The target is venom allergen 4 from Solenopsis geminata.

Target sequence: VDIKELKIMNRILEKCIRTVPKGENDPINPLKNVNVLYCAFSKRGIFTPKGVNTKQYINYCEKTIINPADIKQCKKLISKCIKKVYDRPGPIIERSKNLLSCVLKKGVLELTVYGKKK

Starting minibinder sequence: SPKGNKKMNKKDYQNFVLVHLILTMAAASLKVALEDKGSKEEIEELKEEYLEKKAEYDEVYEEFYNDPIFIKTQKKYGMYYIDAIDGYLN

Computed backbone of the complex, before any changes:
């Protein structure tokens, strides 16, 4: 975990949560909203118009996760999602959002300090 | 309506989920800093942010704390980080 990065990402997440348009069918938890996450990772420079910096995205697990075994699992799950959905052909924005959707479905958020309930 | 007895509508519920999440994120970061020996400067900055978000949360709490929807929602999203910081600061 990286305290400096948590501070930065907390501010970015709040801004994205307050500014991203919300649809009727959007998840109530804003951190499960793909558009919120796309906004946040775009502001952090990991997601760009030229594509996702996949090495930076995988290594971001180290910034938001305390438990080393969970860091390893996070990296494994993100890597699987990159191969499964992001590496397929298509528009960069759609591929980036499909990557985030895959990562959410695999439960990566729950490994982070943002998803812990206990 | 008396303090704490206002009923939450849909907009109130959406706002509560937002302010609770933002406070929880601030609390989690401050807890990490307190436990992993963050710098004095980092801890003070995170404490200031936490207290700012706590004030926003307390405004919602003051209006709704007897409302059953508020009570169920607070239990649903949990108070772990917020209670932990309350313990450190008090």

All structures and binding effects here are computed predictions, and experiments might show something different.

## Mutant 1: position 25

The starting design is our first template, and the mutation is Met25 to Phe in helix 1. The methionine lies against target Leu13 and Tyr114, and its backbone hydrogen-bonds to target Asn10. Predicted binding hardly changes. Phenylalanine keeps these contacts and adds target Leu31, suggesting that this patch accepts either large hydrophobic residue.

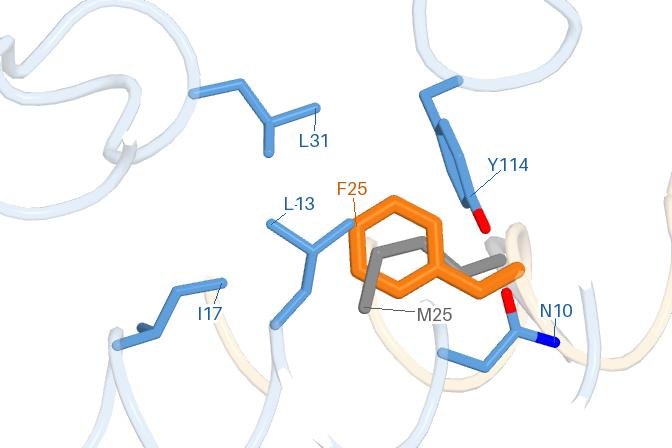
Met25 to Phe (old side chain gray, new orange), with target Asn10, Leu13, Leu31 and Tyr114 in blue. Throughout, dashed lines are the polar contacts of just the one model drawn; the text counts only contacts that most of the models share.

## Mutant 2: position 56

Glu56 to Gln, in helix 2, neutralizes the partner of target Arg18. The mutant ranks about level with the template. Glutamine only grazes the arginine, so the lost salt bridge probably contributes little.

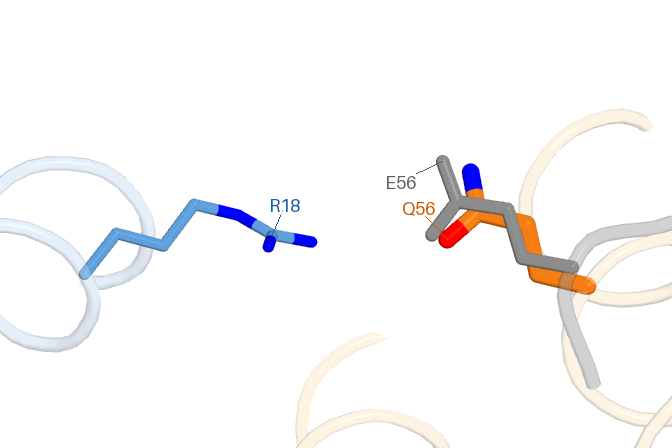
Glu56 to Gln beside target Arg18.

## Mutant 3: positions 36, 49 and 53

Asp36 to Ile comes with Glu49 to Lys and Lys53 to Tyr. Asp36 brushes target Val1, while Glu49 and Lys53 form salt bridges with target Arg11 and Glu14, respectively. The combination is expected to make little difference. Ile36 meets target Ile3, Lys49 finds no lasting partner, and Tyr53 hydrogen-bonds to Glu14. These gains may offset the lost bridges.

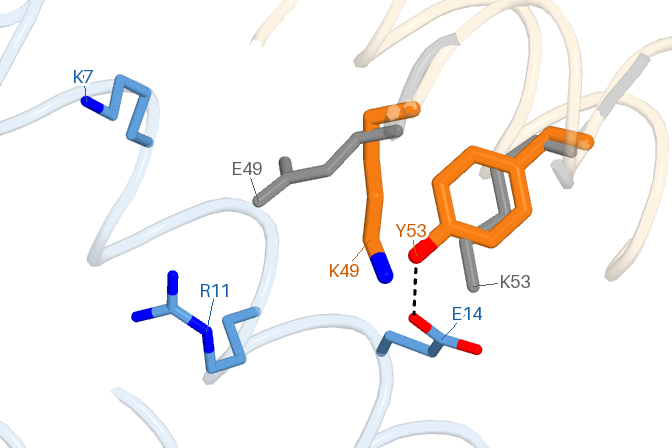
Lys53 to Tyr and Glu49 to Lys, with target Lys7, Arg11 and Glu14.

## Mutant 4: positions 28 and 56

Ala28 to Phe enlarges a helix 1 residue that just reaches target Val113, and Glu56 to Trp replaces the bridge to target Arg18. Predicted binding is far weaker. The binder sits differently, with Phe28 against target Glu14, Ile17 and Arg18, and Trp56 against target Lys117. One or both rings may be too bulky for the original arrangement.

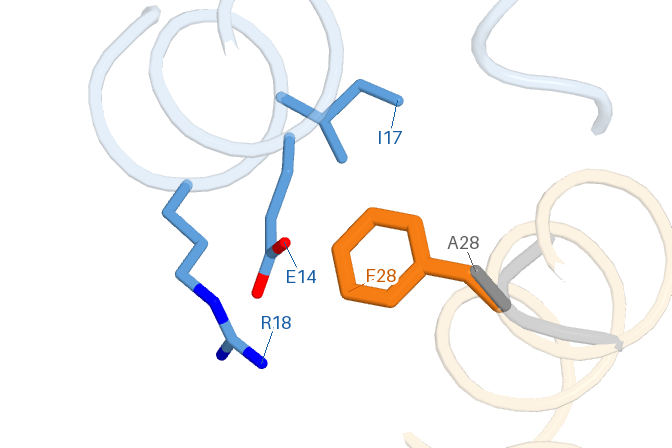
Ala28 to Phe near target Glu14, Ile17 and Arg18, with the old binder overlaid on the new pose.

## Mutant 5: positions 46 and 56

Leu46 to Glu and Glu56 to Tyr alter helix 2 where it meets target Lys7 and Arg18. This pair ranks far worse. The binder cannot be placed reliably, so no contacts explain the loss. An aromatic at 56 is a suspect again, though it is not tested alone.

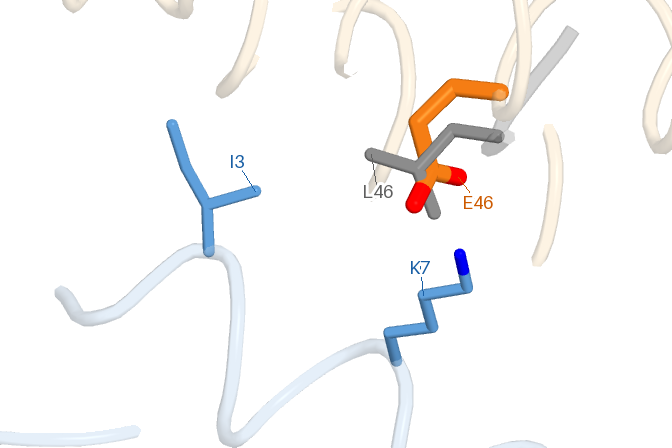
Leu46 to Glu, with target Ile3 and Lys7.

## Mutant 6: position 80

Tyr80 to Asp removes a helix 4 ring resting on target Lys117 and Lys118. The ranking is essentially unchanged. Aspartate scarcely reaches either lysine, but binder Tyr77 and Tyr81 gain hydrogen bonds to this target loop, perhaps compensating.

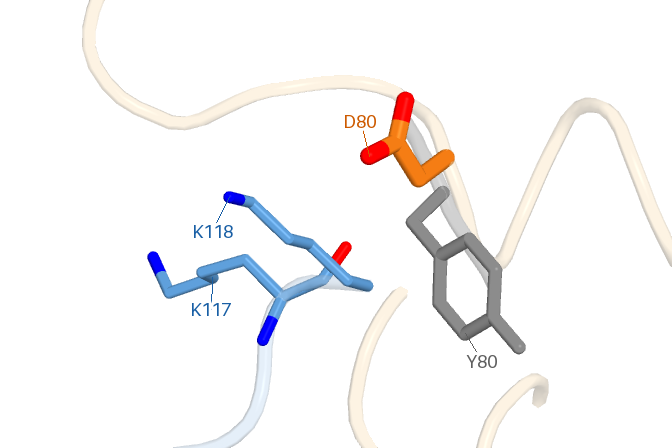
Tyr80 to Asp beside target Lys117 and Lys118.

## Mutant 7: positions 22 and 25

Ile22 to His and Met25 to Thr change the middle of helix 1, where Ile22 touches target Glu14 and Met25 covers target Leu13 and Tyr114. Together they are expected to hurt badly. No dependable binding mode emerges. Losing hydrophobic bulk here is a plausible cause, although the two mutations cannot be separated.

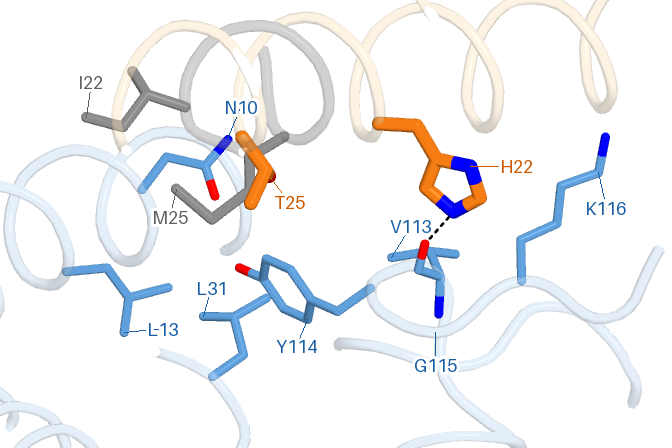
Met25 to Thr and Ile22 to His, with target Asn10, Leu13, Leu31 and Tyr114.

## Mutant 8: position 49

Glu49 to Tyr replaces the helix 2 acid paired with target Arg11. Predicted binding is far stronger, and this mutant becomes the template. Tyrosine lies against target Asn10 and Arg11, hydrogen-bonding to the Asn10 backbone and to target Glu14. It probably suits this polar stretch because the ring buries surface while the hydroxyl satisfies polar partners.

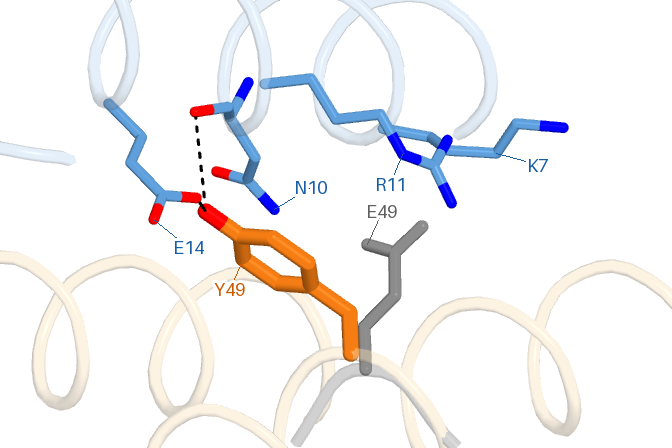
Glu49 to Tyr among target Lys7, Asn10, Arg11 and Glu14.

## Mutant 9: positions 13 and 53

Tyr13 to Pro is paired with Lys53 to Asn. Tyr13 skims target Ile28, and Lys53 bridges to target Glu14 while lying near the like-charged target Arg18. The mutant ranks far worse, with no trustworthy placement on the target. Proline may disrupt helix 1, and asparagine may be too short to reach Glu14.

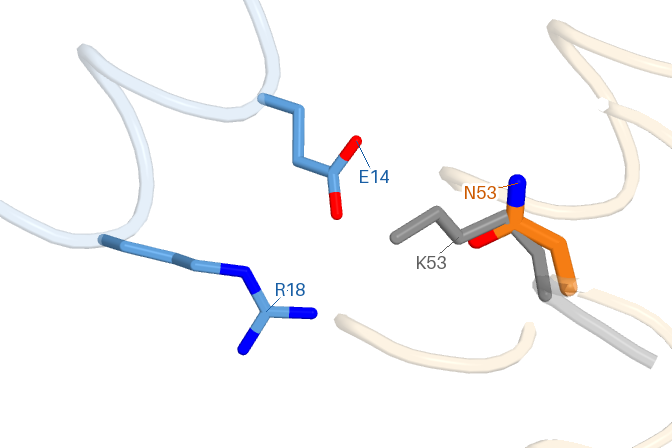
Lys53 to Asn, with target Glu14 and Arg18.

## Mutant 10: positions 13 and 36

Tyr13 to Leu and Asp36 to Gln change helix 1 residues in marginal contact with target Ile28 and Val1, respectively. The pair is expected to help, and both enter the template. Leu13 has no persistent contact, and Gln36 only brushes target Val1, Ile3 and Ile66, so the contacts do not explain the gain.

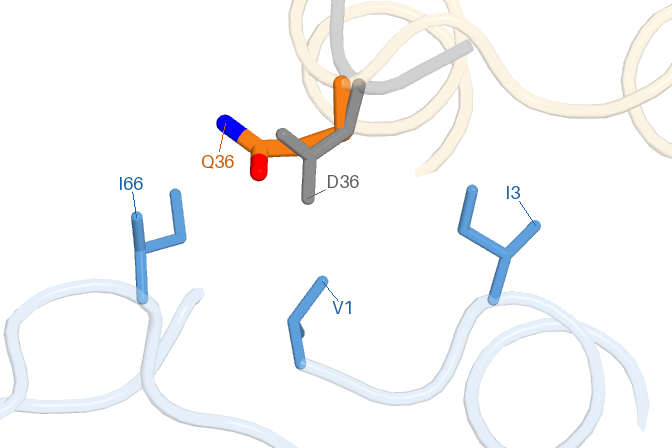
Asp36 to Gln near target Val1, Ile3 and Ile66.

## Mutant 11: positions 28, 38 and 42

Here Ala28 to Ile joins Gly38 to Ala, in a loop, and Glu42 to Asp, in helix 2. Ala28 grazes target Val113, while target Ile3 touches Glu42 and, faintly, Gly38. Predicted binding stays about the same, and the template stands. Ile28 and Ala38 close onto their neighbours, and Asp42 bridges to target Lys4 and Lys7. Contacts lost by binder Met25 and Val32 may cancel these gains.

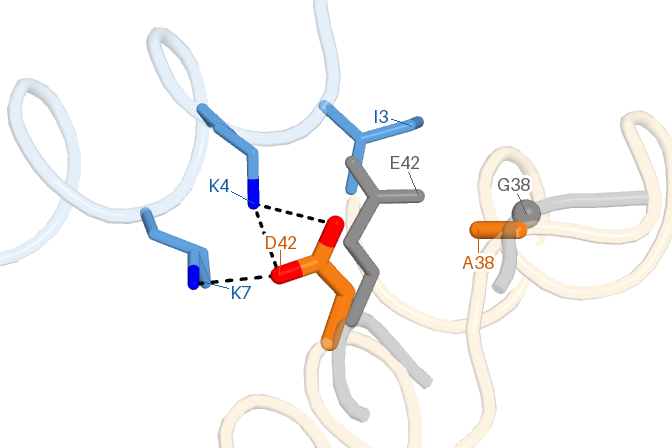
Glu42 to Asp and Gly38 to Ala, with target Ile3, Lys4 and Lys7.

## Mutant 12: positions 18, 28 and 42

Ala28 to Ile and Glu42 to Asp return with Leu18 to Asp, which replaces a helix 1 leucine lying on target Ile17. This mutant ranks slightly better, so all three join the template. Ile28 and Asp42 repeat their contacts, while Asp18 keeps Ile17 and adds a salt bridge to target Lys22. Binder Gln14 also engages that target loop. These additions may supply the small edge, but no mutation is isolated.

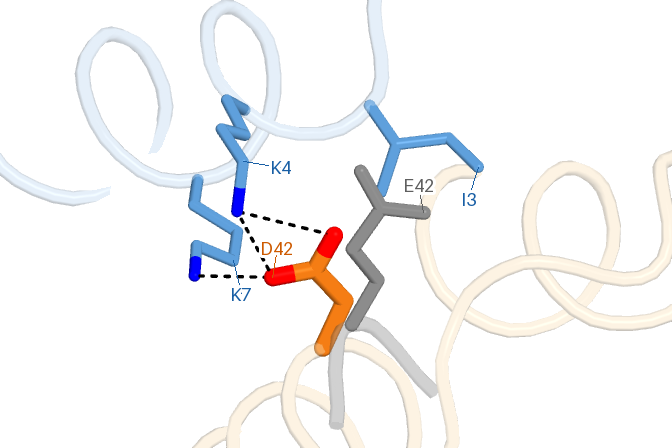
Glu42 to Asp beside target Ile3, Lys4 and Lys7.

## Mutant 13: positions 28, 29 and 80

The mutations are Ile28 to Gln, Ser29 to Val and Tyr80 to Gln. The old residues touch target Val113, Leu6 and Lys118, respectively, and Ser29 hydrogen-bonds to target Asn10. Little net effect is expected. Val29 trades its hydrogen bond for packing against target Asn10 and Tyr114, Gln28 bonds to the Val113 backbone, and Gln80 keeps Lys118. The exchange appears roughly even.

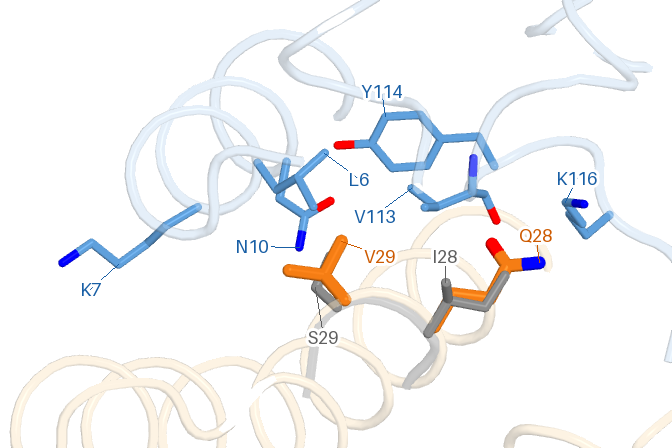
Ser29 to Val and Ile28 to Gln, with target Leu6, Asn10, Val113 and Tyr114.

## Mutant 14: position 46

Leu46 to Asp puts an acid where leucine leans on target Lys7. It ranks alongside the template. Aspartate barely reaches target Lys7 and Arg11, and seems too short to profit from their charge.

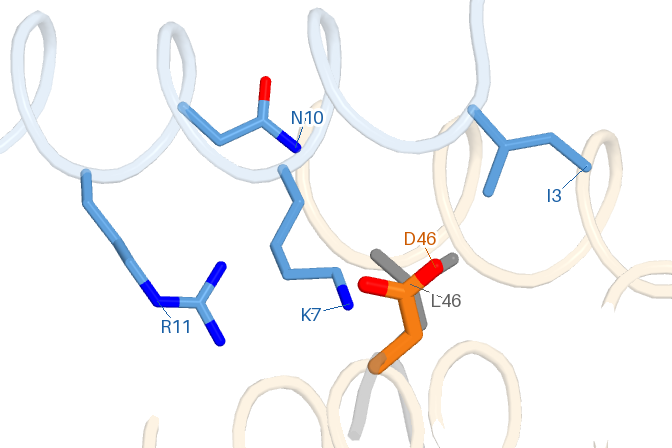
Leu46 to Asp near target Ile3, Lys7, Asn10 and Arg11.

## Mutant 15: positions 38, 46 and 53

Gly38 to Thr, Leu46 to Trp and Lys53 to Glu replace residues that respectively skim target Ile3, rest on target Lys7 and bridge to target Glu14. Predicted binding is weaker. Thr38 stays marginal, and Trp46 spreads over target Ile3, Leu6 and Lys7, while binder Ser29 and Val32 lose Leu6. Glu53 pairs with target Arg18 but sits near Glu14. Either crowding or charge repulsion could be responsible.

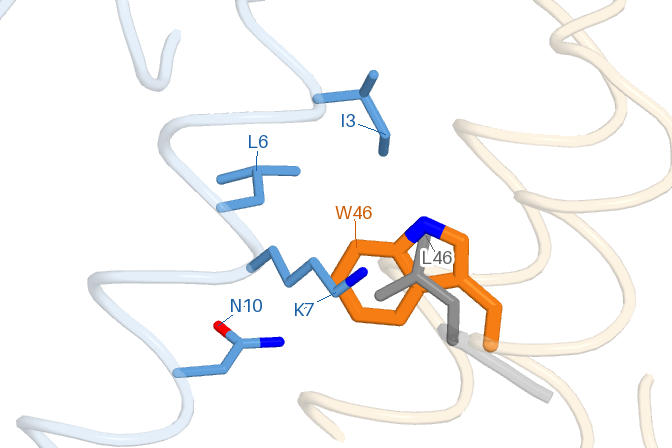
Leu46 to Trp, with target Ile3, Leu6, Lys7 and Asn10.

## Mutant 16: position 80

Tyr80 to Trp enlarges the ring lying against target Lys118. The prediction barely moves. Tryptophan makes the same contact, consistent with a position that is indifferent to side chain type.

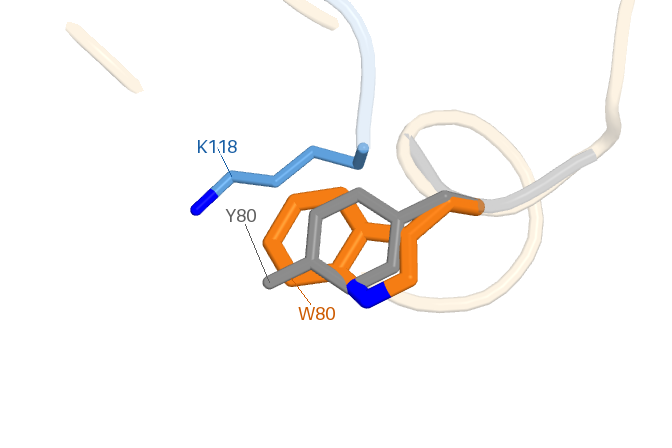
Tyr80 to Trp beside target Lys118.

## Mutant 17: position 22

Ile22 to Val trims a side chain touching target Glu14 and Ile17. This is expected neither to help nor to hurt. Valine keeps Glu14 and loses Ile17, so a smaller branched hydrophobic residue apparently suffices.

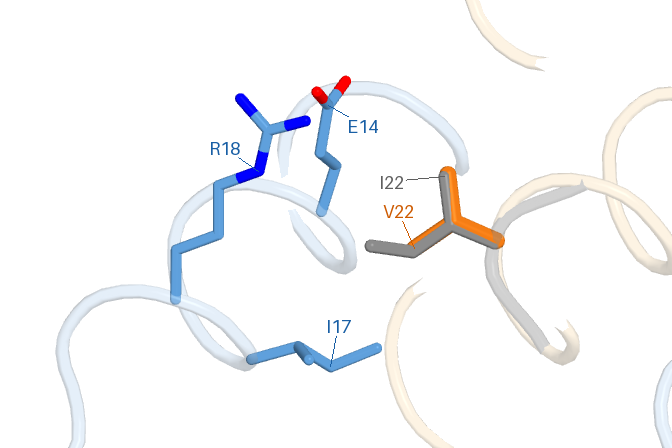
Ile22 to Val, with target Glu14, Ile17 and Arg18.

## What the target wants

The best design is mutant 12, which ranks far better than the start. It carries Tyr13 to Leu, Leu18 to Asp, Ala28 to Ile, Asp36 to Gln, Glu42 to Asp and Glu49 to Tyr.

Final sequence: SPKGNKKMNKKDLQNFVDVHLILTMAAISLKVALEQKGSKEDIEELKEYYLEKKAEYDEVYEEFYNDPIFIKTQKKYGMYYIDAIDGYLN

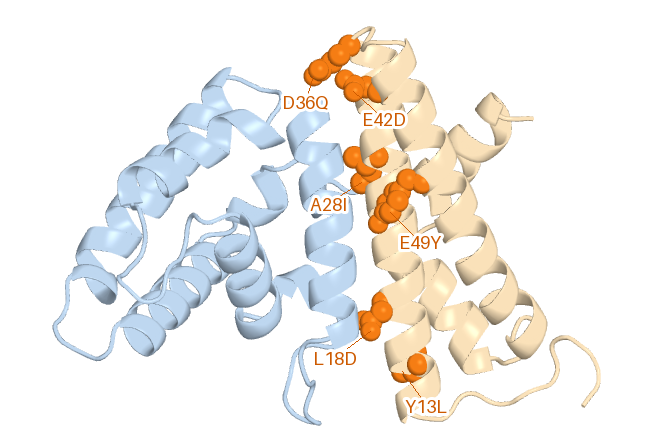
The final complex, with the target pale blue, the binder pale orange and side chains that differ from the start as orange spheres.

Above all, the predictions favor tyrosine at binder position 49, packing and hydrogen-bonding among target Asn10, Arg11 and Glu14. They also favor a hydrophobic face on helix 1, with Ile or Val at 22 and Met or Phe at 25, alongside Leu21, which is never varied.

Around that core, the preferred design sets Asp18 against target Lys22, Asp42 against target Lys4 and Lys7, and a hydrogen-bond donor at 53 against target Glu14. Support for these, as for Leu13, Ile28 and Gln36, comes only from combined mutations. Position 80 is permissive, and position 56 does not need its charge.

The predictions disfavor combinations that put polar residues at both 22 and 25, proline at 13 with asparagine at 53, or an aromatic at 56, as well as the one pairing tryptophan at 46 with an acid at 53 and threonine at 38.